# Mutating an antibody Fv against a cupin protein

The target is a mannose-6-phosphate isomerase-like protein of the cupin superfamily, from Enterobacterales. The sequence here may be just one domain of it.

Target sequence: MNTGSLAKIALELPEVWQSLILGKVGGANIKLIKMGGPGIPDESHADFDELLVVIEGEMALIVDGQAVILKAGDFYLIPKGASHRVPPGSHGTLLLIDRA

Starting Fv: VH: EVKLEESGGGLVQPGGSMKLSCATSGFTFSNHDMDWVRQSPEKGLEWVAEINIKAVNYATYYAESVKGRFTISRDDSKRRVYLQMNTLRAEDTGIYYCTGVSSKSFSLLYWGQGTLVTVSA VL: DVVMTQTPLSLPVSLGNQASISCRSSQSLLMIYGTNLLHWYLQKPGQSPKLLIYKASDRASGVPDRFSGSGSGTDFTLKISRVEAEDLGVYFCSQALHLPITFGSGTKLEIK

Computed backbone of the complex, before any changes:
Amino acid sequence: MNTGSLAKIALELPEVWQSLILGKVGGANIKLIKMGGPGIPDESHADFDELLVVIEGEMALIVDGQAVILKAGDFYLIPKGASHRVPPGSHGTLLLIDRA
Amino acid sequence: EVKLEESGGGLVQPGGSMKLSCATSGFTFSNHDMDWVRQSPEKGLEWVAEINIKAVNYATYYAESVKGRFTISRDDSKRRVYLQMNTLRAEDTGIYYCTGVSSKSFSLLYWGQGTLVTVSA
Amino acid sequence: DVVMTQTPLSLPVSLGNQASISCRSSQSLLMIYGTNLLHWYLQKPGQSPKLLIYKASDRASGVPDRFSGSGSGTDFTLKISRVEAEDLGVYFCSQALHLPITFGSGTKLEIK
Repeated sequence: MNTGSLAKIALELPEVWQSLILGKVGGANIKLIKMGGPGIPDESHADFDELLVVIEGEMALIVDGQAVILKAGDFYLIPKGASHRVPPGSHGTLLLIDRA
Repeated sequence: EVKLEESGGGLVQPGGSMKLSCATSGFTFSNHDMDWVRQSPEKGLEWVAEINIKAVNYATYYAESVKGRFTISRDDSKRRVYLQMNTLRAEDTGIYYCTGVSSKSFSLLYWGQGTLVTVSA
Repeated sequence: DVVMTQTPLSLPVSLGNQASISCRSSQSLLMIYGTNLLHWYLQKPGQSPKLLIYKASDRASGVPDRFSGSGSGTDFTLKISRVEAEDLGVYFCSQALHLPITFGSGTKLEIK
């Protein structure tokens, strides 16, 4: 099926912070993630940018030490090389788009 | 040199109250979530509470067994974390450790020496 | 709550021999970017716990290379290639993907 509800699919994911690849478009991976728990420790990716889009709920995000709160409909484009983490308290549905 | 030093433990009767304090130095305190973890022979290591950094408004989280009875707080200017414990029960007996959380792994990177809390009649 | 199960609970070992400790979680600890939020702590006699291995396989600062961690998802192993007297104590695994943070019951490493 090439259609669906992102929020409904995310609710059925068995684990928080594990990505489901919905597909690829022009070499970009489209990933769906259920947010929750303590979040994600600091990460940095030298080779690619990441687009984060909050579909439902709220995401707390720290990028290069700068905190931001993303609500449903908000996005953040994390440039390659930037240090980022997700502190505890994030919940809902996250769409992640990256390219190798 | 990183140091975490807990204080304020001791003997207390059931239903009583106690406030633990943890003095820290040697790391950038304001950048770390801070946790209390307790240890008893019966239950082993048991996470008690966490307080987050200023960036997320010092949000707090509690183990179900202590929720409503314990309050974690922090003072970034003094580099201290506290645990107010009310309505104490025998099962709260144990060694209480102050811990600093690694932002890189969410491991408990820094540990104090612990302070003993004994809840007994 | 995520249940952490360690085996064995007691591990007698001769000095210089290898030791192996298993830790299993009731839920997968594998998250985005290939990261497992599984940590190992060592509590030496009379001391507080200290971080030994983080993210399943990374050694904490100052930890000798005779300690190695492996595994992914729900099944993890800590190995000590040549046990020394200073390695004796209780080893705990812990998960940090879900609140509450939970610990295994511990494995006591002792001289046979």

The site combines several strands with loops spanning P14–S19, G37–F48 and R85–G89. Target residues carry no prefix, antibody residues carry H: or L:, and numbering is sequential along each chain. Each variant is built on the best design so far, the incumbent, and compared with it. Every structure, gain and loss described is a computational estimate, not a measurement.

## L:I32F and L:Y33F

In CDR-L1, L:I32 packs against I40 and makes a backbone hydrogen bond with W17. L:Y33 contacts E43, H45 and E50, hydrogen-bonding to the last. Can phenylalanine replace both?

The variant is expected to be a far weaker binder, and it has no reliable pose. Added bulk at L:32 or the missing hydroxyl at L:33 could be responsible.

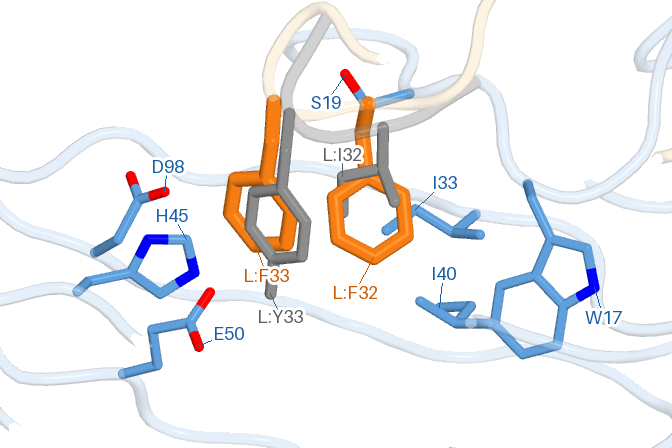
L:I32F and L:Y33F near target W17, I40, H45 and E50, with old side chains gray, new ones orange and target residues blue. Here and below, any dashes link polar atoms that lie close in one sampled model; the text counts only contacts that most of the models share.

## H:S103A and L:I32V

H:S103, in CDR-H3, pairs its backbone with D42, hydrogen-bonds to D42 and R85, and packs against R85. What if it becomes alanine while L:I32, beside I40, shrinks to valine?

A far weaker binder is expected, again without a dependable structure. Alanine has no hydroxyl and valine offers less packing surface, but their effects cannot be separated.

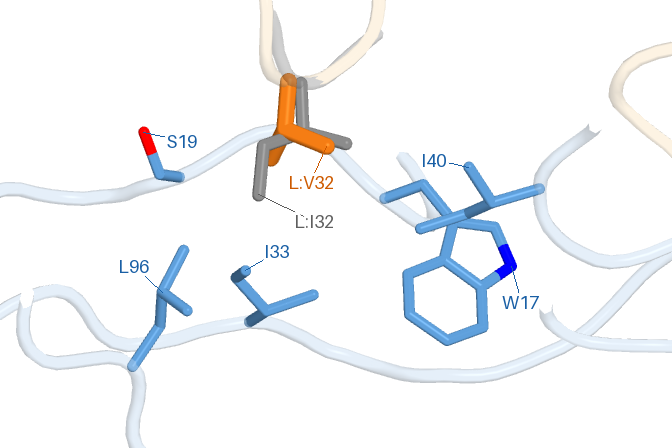
L:I32V with target W17, I33 and I40.

## H:S103Y and H:S105N

H:S103 engages D42 and R85, while H:S105 only grazes P41. Is there room for larger polar residues at both?

The expectation is a much weaker binder, with no convincing placement on the target. Crowding of CDR-H3 is one possible cause.

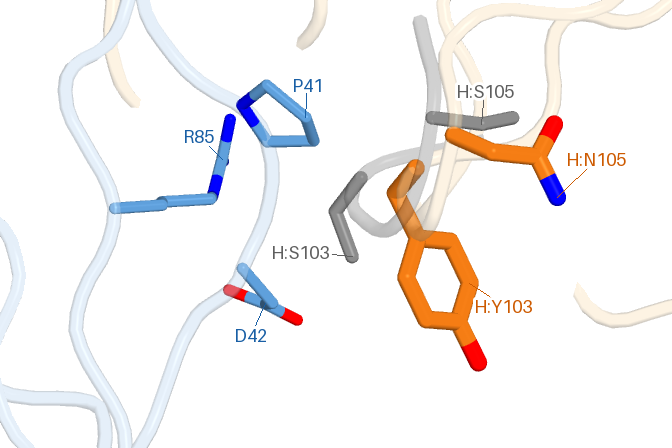
H:S103Y and H:S105N with target P41, D42 and R85.

## H:F106Y and L:S28G

H:F106 lies against P38 through P41. L:S28 packs against E15 and hydrogen-bonds to E15 and Q18. What comes of adding a hydroxyl to one and removing the other's side chain?

This variant is expected to be a far stronger binder and becomes the incumbent. H:Y106 keeps the packing and adds hydrogen bonds to R85 and the backbones of I40 and V86, while L:G28 only brushes E15 and Q18. The new bonds plausibly explain the gain, though glycine may contribute.

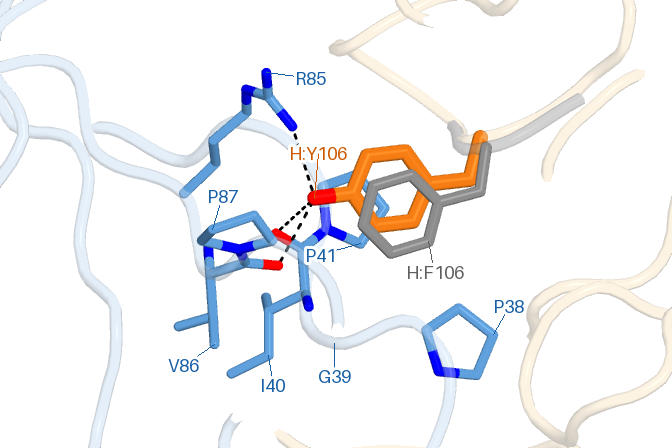
H:F106Y with target P38–P41, R85 and V86.

## H:N52H and H:S103V

In the incumbent, H:N52 of CDR-H2 hardly reaches P88, and H:S103 hydrogen-bonds to D42 and leans on R85. How do histidine and valine fare?

The pair is expected to give a weaker binder. H:H52 packs against P87 and P88. H:V103 retains the backbone bond and R85 packing but loses the side-chain bond to D42, which may outweigh the extra proline contact.

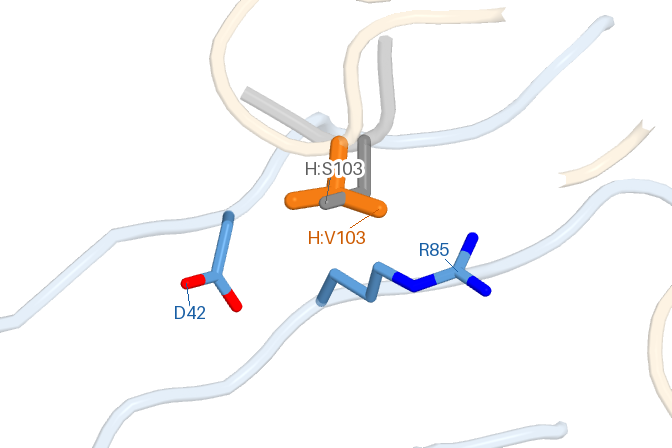
H:S103V with target D42 and R85.

## H:S105V

H:S105 makes only a glancing contact with P41. Does a change to valine matter?

By itself it yields what is expected to be a far weaker binder, with no trustworthy pose. The contacts do not explain this; perhaps serine helps shape CDR-H3.

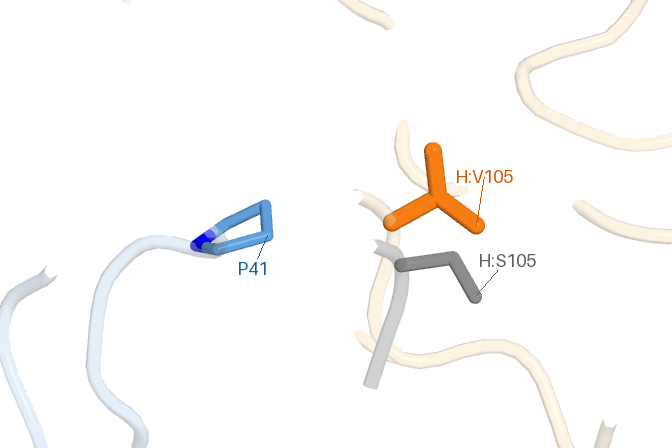
H:S105V beside target P41.

## L:I32L and L:H98Y

L:I32 now contacts Q18, S19, I33 and I40, alongside its backbone bond to W17. L:H98, in CDR-L3, skims E15 and P38. What do leucine and tyrosine bring?

They are expected to make a stronger binder, and both are carried forward. L:L32 keeps the W17 bond and packs against I33 and L96. L:Y98 rests on V16 and hydrogen-bonds to its backbone. L:Y33 also gains F48 packing and a hydrogen bond to D98. Either mutation could be behind this apparently better fit.

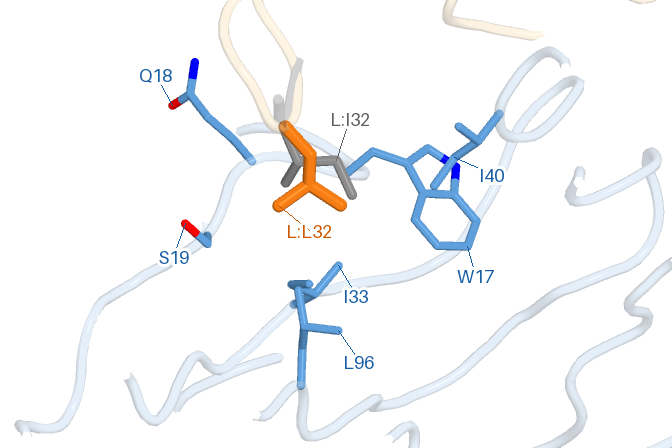
L:I32L with target W17, I33, I40 and L96.

## H:Y106R and L:Y33D

H:Y106 covers P38–P41 and bonds to I40, R85 and V86. L:Y33 contacts E43, H45 and F48 and bonds to E50 and D98. Can charged residues do these jobs?

Expect a far weaker binder, for which no credible pose emerges. Like charges may repel, since arginine would face R85 and aspartate would face E50 and D98.

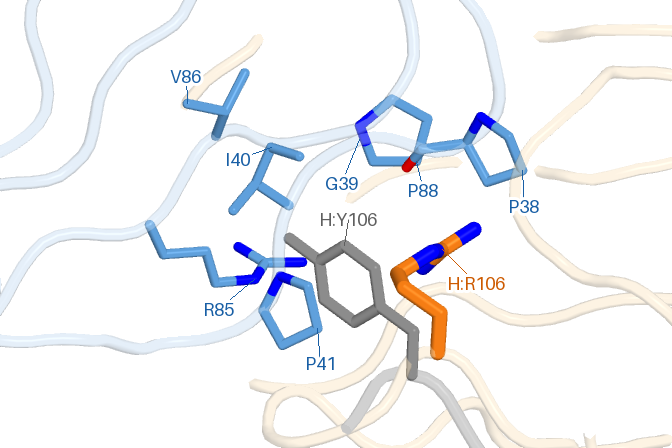
H:Y106R with target P38–P41, R85 and V86.

## L:A96I and L:Y98E

L:A96 scarcely meets P38, whereas L:Y98 packs against V16 and bonds to its backbone. What follows from isoleucine and glutamate here?

The result is expected to be a much weaker binder. Both new residues merely graze P38, and the V16 interactions vanish. L:L32 gains W17 packing but loses L96, L:Y33 loses F48, and H:N52 loses P88. Removing the tyrosine probably hurts, though isoleucine may also disturb the fit.

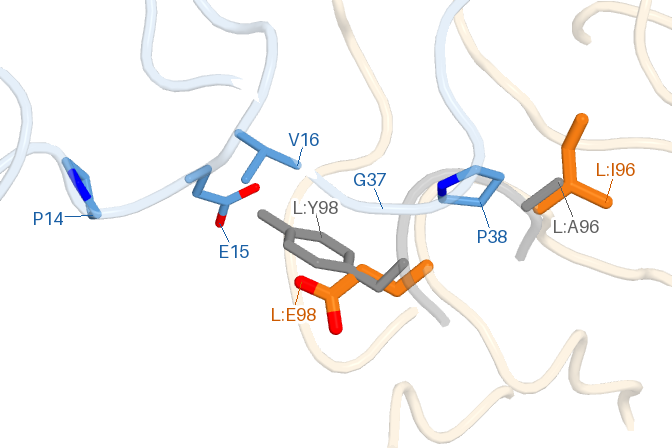
L:Y98E and L:A96I with target E15, V16 and P38.

## H:Y106F and L:G28S

H:Y106 bonds to I40, R85 and V86, and L:G28 now makes a backbone bond to E15. What if both revert to their starting residues?

The double reversion is expected to be a far weaker binder, and its pose is uncertain. This supports the value of the earlier pair without dividing the credit.

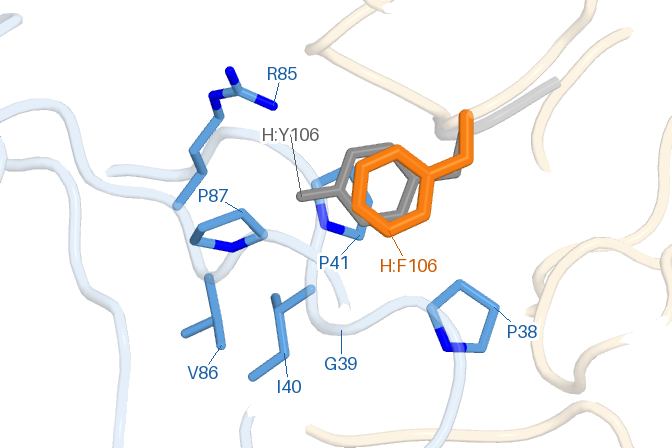
H:Y106F with target I40, R85 and V86.

## L:L99W

L:L99, in CDR-L3, sits against G37 and P38. How does the much larger tryptophan fare?

It is expected to be a stronger binder and takes over as incumbent. L:W99 keeps those contacts and reaches P88. The broad ring bridging prolines from separate loops likely outweighs the loss of H:Y61's bond to the P88 backbone and of L:L32's contact with L96.

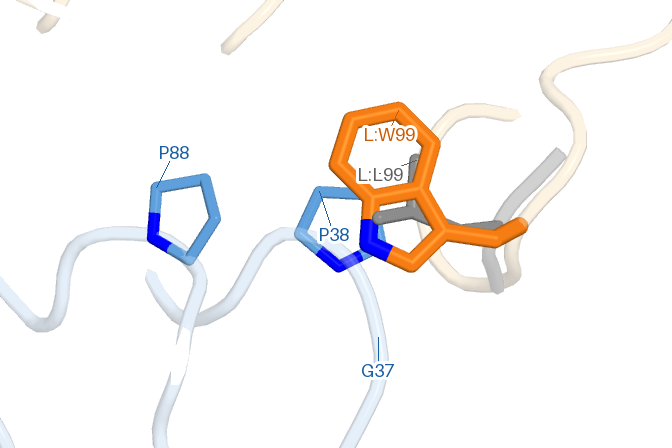
L:L99W with target G37, P38 and P88.

## H:S105I and L:Y33N

H:S105 still just brushes P41. L:Y33 packs against H45, F48 and E50 and bonds to E50 and D98. Will isoleucine and asparagine serve?

A far weaker binder is expected, with no well-defined pose. Isoleucine may share valine's problem at H:105, and asparagine is probably too short to replace tyrosine.

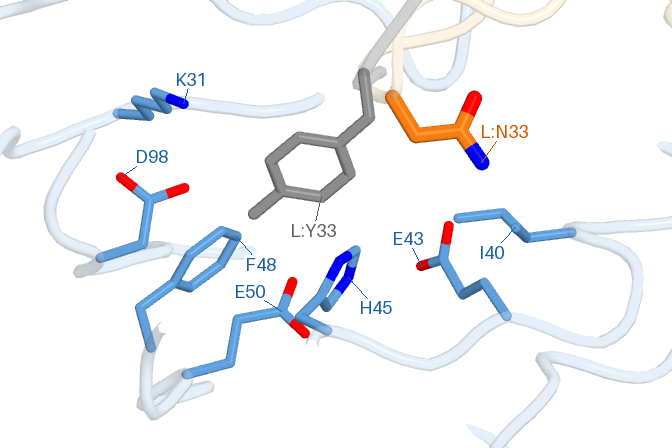
L:Y33N, laid onto the earlier design's pose, with target H45, F48, E50 and D98.

## H:Y106M and L:Y33H

Both tyrosines combine packing with hydrogen bonds, H:Y106 to I40, R85 and V86, and L:Y33 to E50 and D98. Can methionine and histidine stand in?

Together they are expected to make a weaker binder. H:M106 covers P38–P41 without the hydrogen bonds. L:H33 keeps H45 and the E50 bond but loses F48 and D98, while L:L32 gains W17 packing. The missing polar contacts are a likely cause.

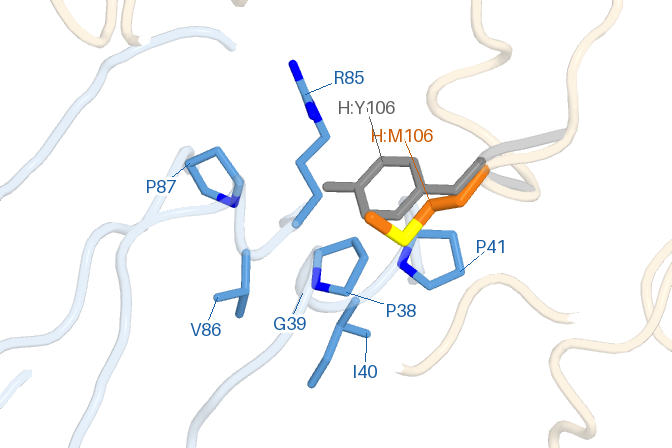
H:Y106M with target P38–P41, R85 and V86.

## H:S105T and H:Y106F

H:S105 is at the edge of P41, and H:Y106 bonds to I40, R85 and V86. What about adding a methyl to the first and taking the hydroxyl from the second?

This variant is expected to be a weaker binder. H:T105 still grazes P41, H:V56 picks up I62, and H:F106 keeps its packing but not the hydrogen bonds. Their loss is the likelier cause, although threonine is not tested alone.

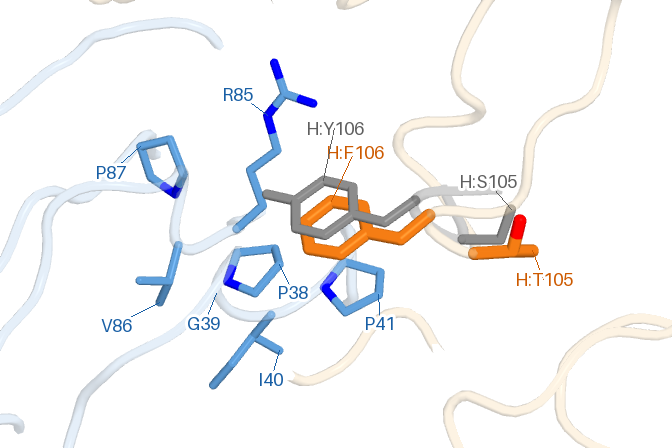
H:Y106F and H:S105T with target P41, I40, R85 and V86.

## H:E50N and H:Y106M

H:E50, in CDR-H2, makes slight contact with P88, while H:Y106 both packs and hydrogen-bonds. What happens with asparagine and methionine?

Here a weaker binder is expected. H:N50 has no consistent target contact, and H:M106 again offers only packing against P38–P41. This fits a role for the tyrosine hydroxyl without isolating it.

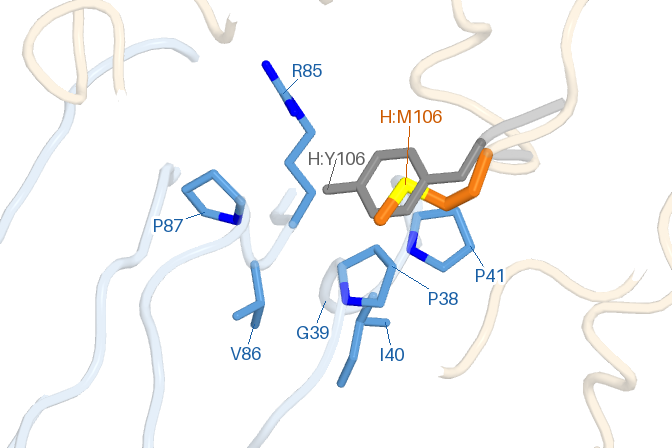
H:Y106M with target P38–P41, R85 and V86.

## What this target wants

The best design carries H:F106Y, L:S28G, L:I32L, L:H98Y and L:L99W. It is expected to be a far stronger binder than the start, and its interface is modelled with confidence.

Final Fv: VH: EVKLEESGGGLVQPGGSMKLSCATSGFTFSNHDMDWVRQSPEKGLEWVAEINIKAVNYATYYAESVKGRFTISRDDSKRRVYLQMNTLRAEDTGIYYCTGVSSKSYSLLYWGQGTLVTVSA VL: DVVMTQTPLSLPVSLGNQASISCRSSQGLLMLYGTNLLHWYLQKPGQSPKLLIYKASDRASGVPDRFSGSGSGTDFTLKISRVEAEDLGVYFCSQALYWPITFGSGTKLEIK

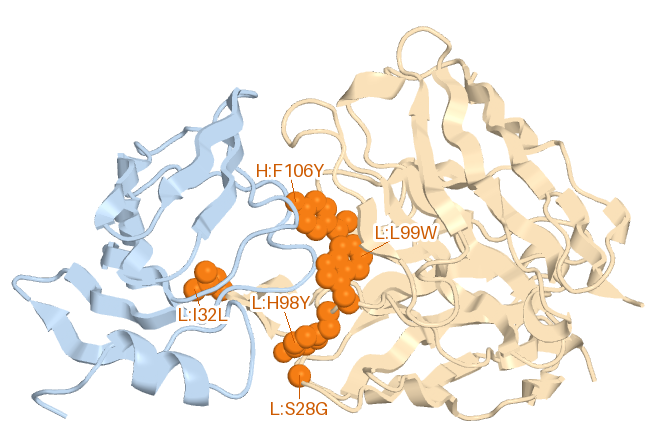
The whole final complex, with the target pale blue, the binder pale orange and side chains that differ from the start as orange spheres.

The predictions favor tyrosines that both pack and hydrogen-bond: H:Y106 between P38–P41 and R85–V86, L:Y33 against H45, F48, E50 and D98, and L:Y98 on V16. They favor tryptophan at L:99, spanning P38 and P88, and leucine at L:32, touching I33 while its backbone pairs with W17. Serine suits H:103, beside D42, and glycine at L:28 is compatible with a backbone bond to E15.

They disfavor valine at H:105, where serine is best kept despite its slight contact. Paired mutations also argue, less directly, against removing the hydroxyls at H:103, H:106 or L:33, and against placing like charges opposite R85 or the acidic E50 and D98.